An exposed phenylalanine, lying on a β-strand beside a leucine, is the landmark of this site on the TRAM domain of tRNA-2-methylthio-N(6)-dimethylallyladenosine synthase from Pseudomonas syringae pv. syringae. The binder is a 121-residue nanobody. All the structures and binding effects described here are predicted by computation, and none is measured.

Target sequence: RQMVGSIQRILVTDYSKKDPGELQGRTENNRIVNFRCDNPKLIGQFADVHIDDAQPHSLRGSLLQ

Starting nanobody: EVQLVESGGGLVKPGGSLRLSCAASGFTISTYNMAWFRQAPGKEREFVSAIERDGSTMYVDSVKGRFTISRDNAKNSLYLQMNSLRAEDTAVYYCAAFGYDPARGEVEQYWGQGTLVTVSS

Computed backbone of the complex, before any changes:
């Protein structure tokens, strides 16, 4: 399934392990998405992200709005 | 102190149903985003379902149409109704609560100790 270029709904679960300015979430197919966000209040909330790139074990996304 | 206690796990045959409960104490569940995660032997913990404070829900694809998350604010409890169970649903199921304390600038995460669900002939 090609996810790059799609909009995915995620549960924001934690800070990203890879980058200090990012958060991490899980898609409905349990893929990990890392995205730039300096607002930790999103942890535990749903968010919509555009998938910018795919990596072997994770996706890179951008918050909508 | 905050405590989450899961119950309702057990052994069930494929196609069966179980209802998991998570009793919360030390906080009011209606003010937190709540979730169920699960961990099968030898695997990483994975997301199952979540419910936001406003009642919005999310389910992973593998459980959509079979599992229903709900909460009962009067009992301060979170539930997961699991129908049409399959062997791959075998796991320890964990209740989780997510919040943010703006006064401390800290993310709050609370986890229960888990309840085992085994789906086997």
């Amino acid at each position: 399934r090609q996810m790059v270029g799609s909009i995915q709904r995620i549960l924001v679960t934690d800070y990203s392990k890879k980058d200090p300015g990012e958060l991490q979430g899980r898609t409905e197919n349990n893929r990990i998405v890392n995205f730039r966000c300096d607002n930790p209040k999103l942890i535990g909330q749903f968010a919509d992200v555009h998938i910018d790139d795919a990596q072997p074990h994770s996706l890179r996304g951008s918050l909508l709005q | 102190e905050v405590q989450l206690v899961e119950s309702g796990g057990g052994l069930v045959k494929p196609g069966g149903s179980l209802r998991l409960s998570c009793a919360a104490s030390g906080f009011t569940i209606s003010t937190y985003n709540m979730a169920w995660f699960r961990q099968a032997p030898g695997k990483e913990r994975e997301f199952v379902s979540a419910i936001e404070r406003d009642g919005s829900t999310m389910y992973v694809d593998s459980v959509k149409g079979r599992f229903t998350i709900s909460r009962d604010n009067a009992k301060n409890s979170l539930y997961l109704q699991m129908n049409s169970l399959r062997a791959e649903d075998t796991a320890v199921y964990y209740c989780a609560a997510f919040g943010y304390d703006p006064a401390r600038g800290e993310v709050e995460q609370y986890w229960g100790q888990g309840t085992l669900v085994t789906v086997s002939s």

Numbering runs sequentially along each chain, without an antibody scheme. The landmark is target F46, and the nanobody's CDR2 gathers around it with A50, E52, S56 and M58. Framework residues F37 and F47 cover target L11, while V60, D61 and K64 meet target E28. N33 in CDR1 hydrogen-bonds to the backbone of target G44, and CDR3 spreads F98, Y100 and V107 across target Y15, P40, K41, I43 and G44. Each variant is built on, and compared with, the best design so far, which we call the reference.

Q109K, in CDR3, gives a better predicted binder. The glutamine only grazes target T13, D14 and I43, whereas the lysine forms a salt bridge with D14 and a hydrogen bond to the backbone of T13. Binder F98 also settles against T13. A flexible cation beside an exposed carboxylate is the likely source of the gain, and K109 becomes part of the reference.

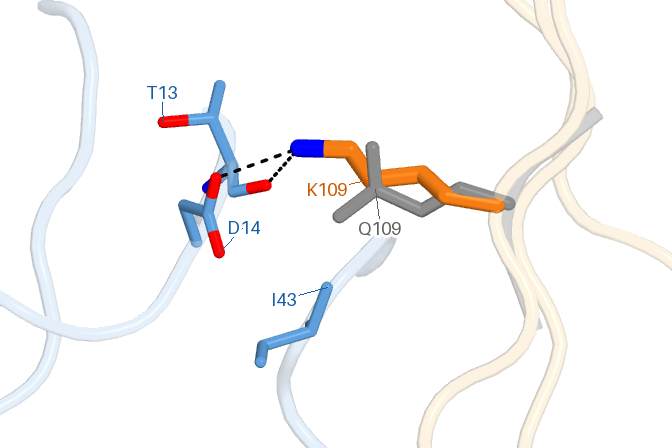
Q109K, with the old side chain in gray, the new one in orange, and target T13, D14 and I43 in blue. Here and below, any dashes link polar atoms that lie close in one sampled model; the description keeps to bonds found in a majority of the models.

Combining T31N in CDR1 with V107A in CDR3 makes a variant that ranks worse. Position 31 has no lasting contact with the target as either residue. Binder V107 rests against target Y15, P40 and I43, and alanine reaches only I43. That lost nonpolar surface is the obvious suspect, although this pair cannot separate the two edits.

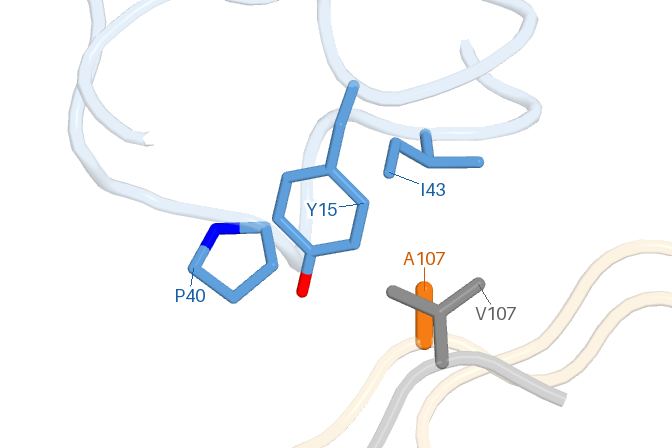
V107A beside target Y15, P40 and I43.

On its own, V107A is also predicted to diminish binding. Again the alanine keeps target I43 and gives up Y15 and P40, so a loss does not require T31N. In this version of CDR3, valine's two methyl groups seem to span a gap that alanine leaves open, and the reference keeps V107.

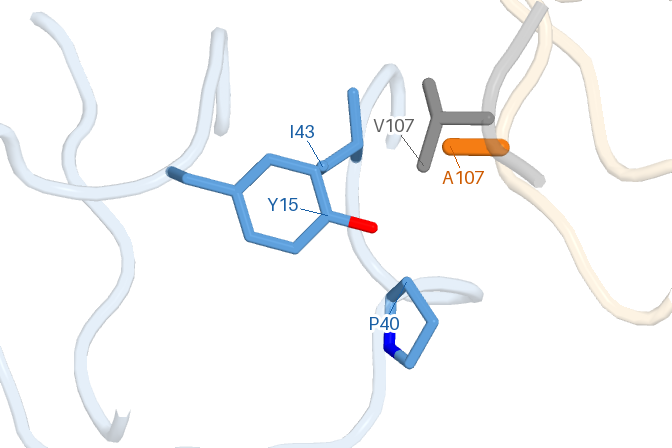
The single edit V107A, with target Y15, P40 and I43.

With I51Q in CDR2, the nanobody is a poorer predicted binder. Isoleucine and glutamine both make only glancing contact with target F46, so the contacts do not explain the result.

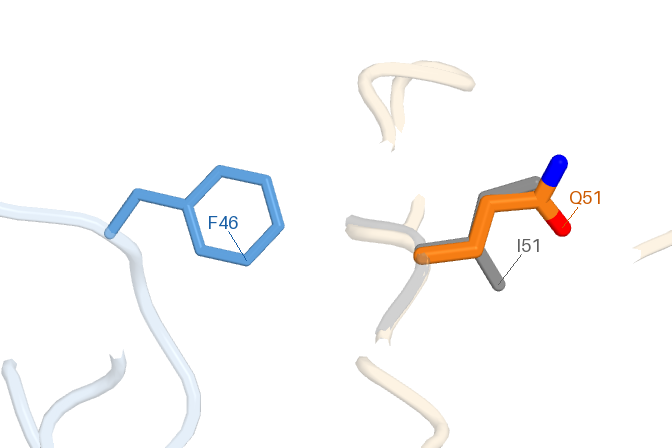
I51Q near target F46.

A variant carrying T31R, Y100G and K109I ranks far worse. It cannot be placed reliably on the target, so we can read only what is taken away. Glycine removes the binder ring that lies against target P40 and K41, and isoleucine cannot reproduce the lysine's bonds to target T13 and D14. Either loss could matter, and a cost from the new arginine at position 31 cannot be excluded.

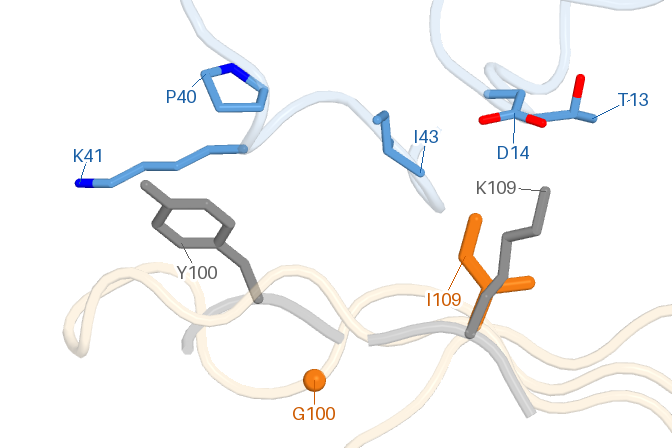
K109I and Y100G, with target T13, D14, P40, K41 and I43.

N33G, in CDR1, leaves the ranking about the same. The hydrogen bond to the backbone of target G44 goes, and glycine scarcely reaches that residue. Elsewhere, binder F98 gains contact with target L11 as F37 loses it, binder R45 loses a backbone hydrogen bond to target R26, and binder D61 no longer rests against target E28. The asparagine's bond thus looks dispensable, but with nothing gained the reference retains N33.

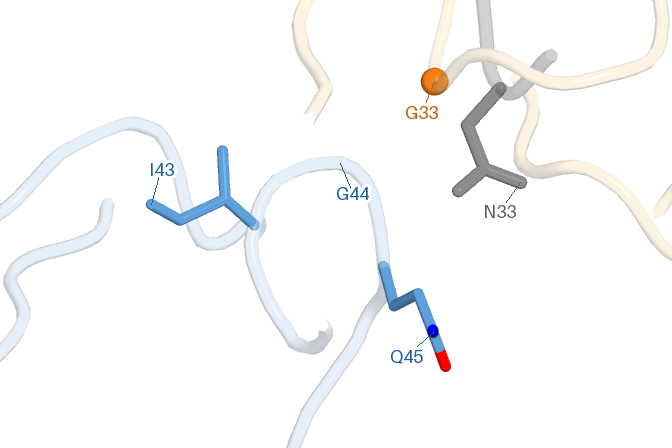
N33G opposite target I43, G44 and Q45.

The CDR2 edit S56I is predicted to diminish binding sharply. Both side chains lie against target F46, and the contacts show no loss to account for the drop. One possibility is that a bulkier, β-branched residue fits poorly in this part of the loop, even with an aromatic ring next door.

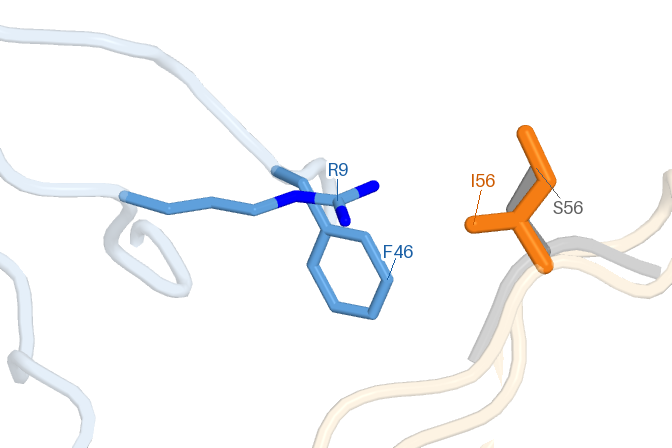
S56I alongside target R9 and F46.

N33R produces a much poorer predicted binder. Where asparagine sits close against the backbone of target G44, the arginine variant yields no dependable model of the complex. Since glycine is tolerated here, the trouble probably comes from arginine's length or charge more than from losing the asparagine's hydrogen bond.

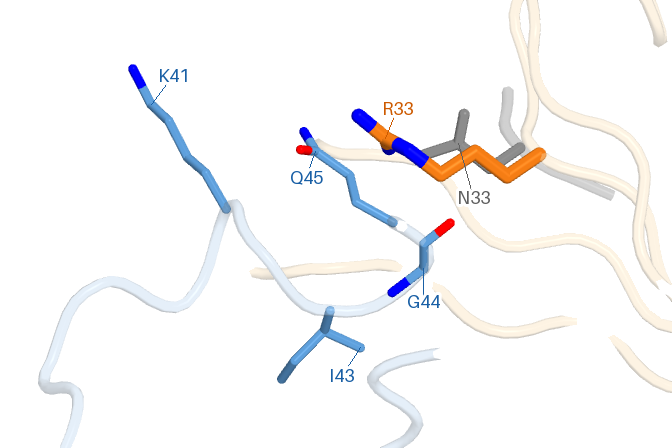
N33R with target K41, I43, G44 and Q45.

In CDR2, E52L ranks far worse than the reference. Leucine still touches target F46, but it cannot make the glutamate's hydrogen bond to that residue's backbone, and binder S56 loses its own contact with F46. The carboxylate appears to satisfy a main-chain amide and hold the loop in place, which nonpolar contact alone does not do.

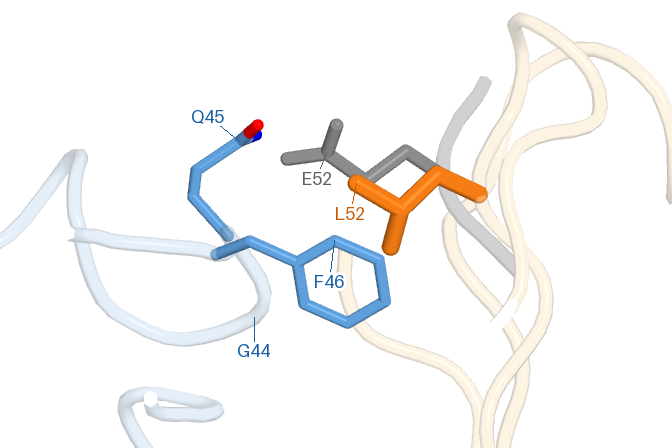
E52L next to target G44, Q45 and F46.

Together, N33T in CDR1 and T57W in CDR2 are predicted to diminish binding. Threonine at 33 preserves the hydrogen bond and close contact with target G44, and position 57 only brushes target R9 and F46 before and after. The losses lie elsewhere: binder F37 and A50 come away from target L11, and binder F98 from target I43. This suggests a less snug fit over the hydrophobic patch, though we cannot say which edit is responsible.

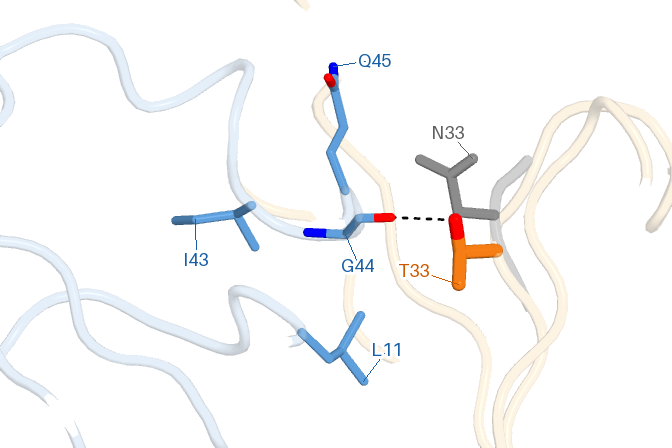
N33T with target L11, I43, G44 and Q45.

The combination of M58Y, F98R and Y100F is a far poorer predicted binder. Its position on the target is uncertain, so only the old contacts are informative. In the reference, binder M58 lies among target R9, I10, L11, E28 and F46, while F98 covers target T13, I43 and G44, and Y100 meets target P40 and K41. A rigid ring replacing the pliable methionine, or a charge replacing F98, seems more disruptive than losing the tyrosine hydroxyl, but none is tested alone.

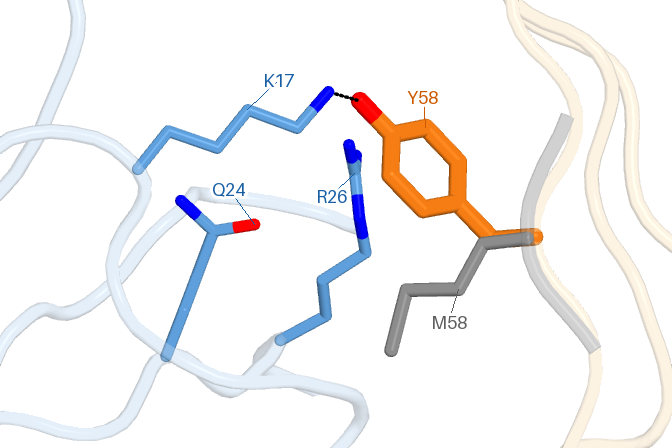
M58Y, with the old binder laid onto the new pose and target K17, Q24 and R26 drawn.

Three CDR3 edits, G99L, R104L and V107A, are together predicted to boost binding. Positions 99 and 104 make no persistent contact with the target before or after. Binder A107 gives up target P40, but this time it touches both Y15 and I43 and adds a hydrogen bond from its own backbone to Y15.

Because V107A alone ranks worse, its surroundings evidently matter. One or both leucines may reshape the loop so that its main chain approaches target Y15, and replacing a glycine does narrow the conformations available. The individual contributions remain unresolved, and all three edits enter the reference.

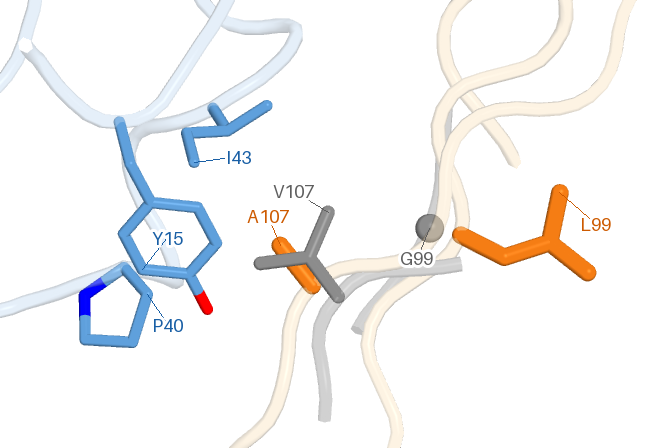
V107A and G99L, with target Y15, P40 and I43.

On this reference, T31N with I51Q ranks better. Binder residue 31 still has no stable partner on the target, and residue 51 still only skims target F46, so the contacts offer no explanation. Both edits appear earlier in variants that rank worse, I51Q by itself. Their effect may therefore depend on each other or on the altered CDR3. Both are carried forward.

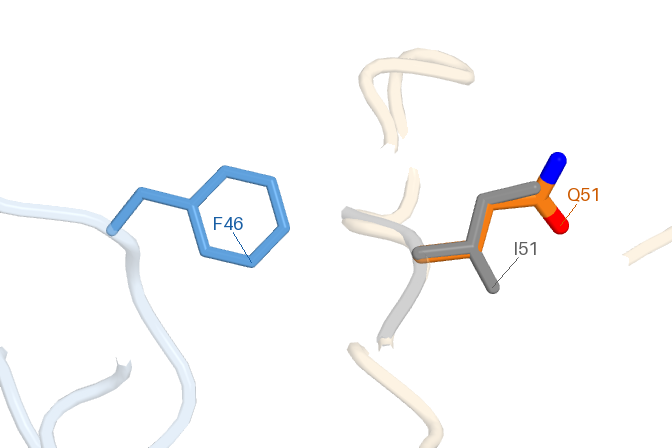
I51Q shown with target F46.

A50M, in CDR2, is predicted to diminish binding greatly. The alanine methyl tucks against target L11 and F46, and with methionine there is no longer a trustworthy binding geometry. Although methionine suits those neighbours chemically, there is probably no room for it.

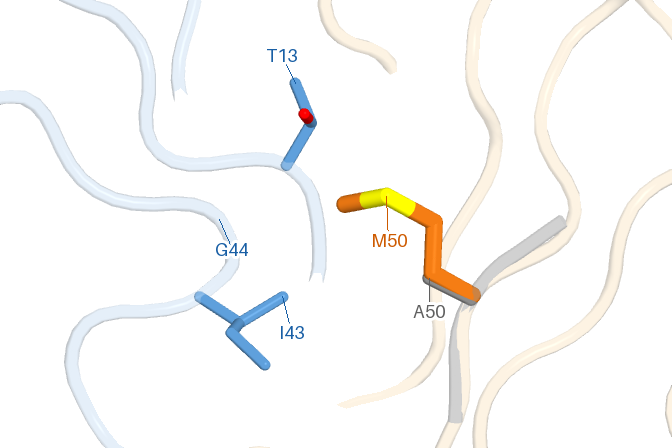
A50M, with the old binder superposed on the new pose and target T13, I43 and G44 drawn.

The E52F variant is a much poorer predicted binder. Phenylalanine cannot supply the glutamate's hydrogen bond to the backbone of target F46, and no convincing arrangement of the complex emerges. Taken with E52L, this suggests that position 52 needs its polar interaction, however inviting the nearby target ring looks for stacking.

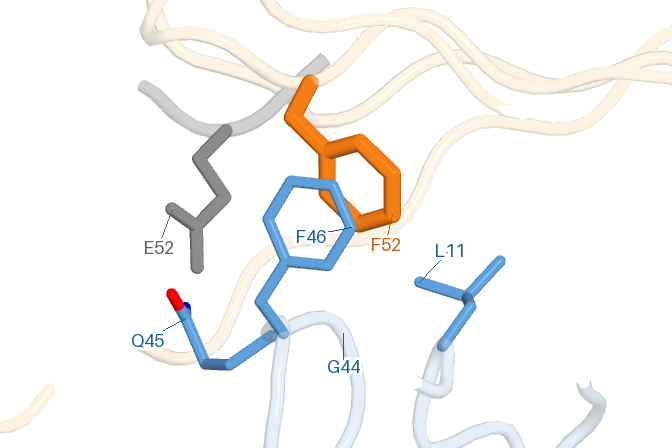
E52F with target L11, G44, Q45 and F46.

With E106V, A107M and K109R in CDR3, the design ranks far worse. Position 106 stays at the fringe of target Y15. Binder M107 keeps the backbone hydrogen bond to Y15 and the contact with target I43, but lies against target K41 instead of Y15. Binder R109 preserves the bonds to target T13 and D14 and adds close contact with D14.

Meanwhile, binder Y100 leaves target P40, and binder R45 loses its backbone hydrogen bond to target R26. Larger side chains may be displacing the loop, and removing the glutamate also changes its charge, but no single edit can be blamed.

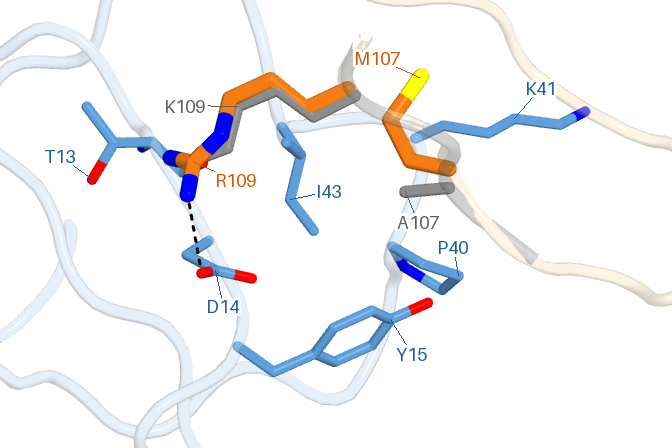
A107M and K109R among target T13, D14, Y15, P40, K41 and I43.

A50W makes a far poorer predicted binder. A large indole replaces the methyl that fits against target L11 and F46, and the nanobody's placement becomes unreliable. Methionine and tryptophan differ in shape and flexibility yet fare alike, which points to a size limit at this position.

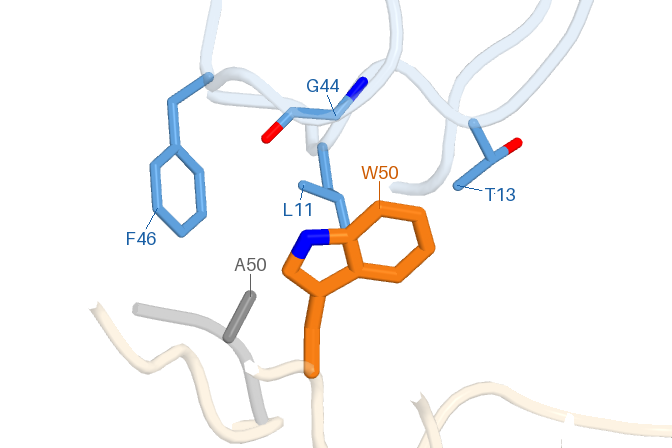
A50W with target L11, T13, G44 and F46.

The best design overall is the reference carrying T31N, I51Q, G99L, R104L, V107A and Q109K. It ranks far better than the starting nanobody, and its interface is predicted with confidence.

Final nanobody: EVQLVESGGGLVKPGGSLRLSCAASGFTISNYNMAWFRQAPGKEREFVSAQERDGSTMYVDSVKGRFTISRDNAKNSLYLQMNSLRAEDTAVYYCAAFLYDPALGEAEKYWGQGTLVTVSS

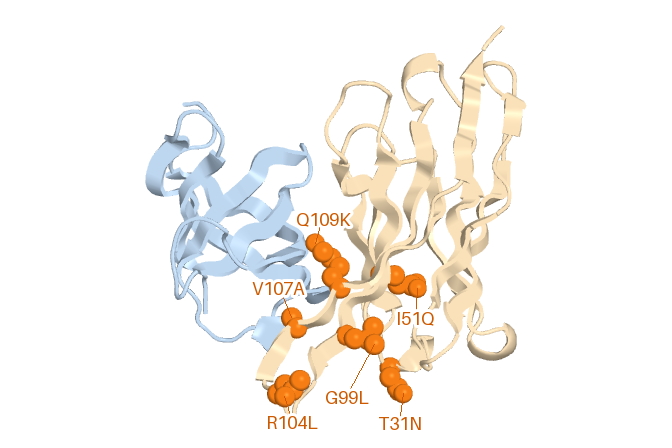
The whole final complex, with the target in pale blue, the binder in pale orange and the side chains that differ from the start as orange spheres.

The predictions favor a binder that fits closely over target L11 and F46 without crowding them. On the nanobody, that means a small alanine at 50, serine at 56, and a glutamate at 52 that can bond to the target backbone. Around these, the modelled interface rests on aromatic F37, F47 and F98, flexible M58, Y100 against target P40 and K41, and a salt bridge from K64 to target E28, although none of these is probed individually. In CDR3, the predictions favor lysine at 109 for target T13 and D14. Position 107 does better as valine in the original loop, while alanine works in the company of L99 and L104. N31 and Q51 are favored as a pair in that setting, for no reason visible at the interface.

The predictions argue against bulk at binder position 50, isoleucine at 56, hydrophobic replacements for E52, and arginine at 33, where asparagine or glycine serves. Added hydrophobic bulk around target F46 is repeatedly predicted to diminish binding, and an edit that ranks worse in one background can still belong to a better predicted binder once other residues change.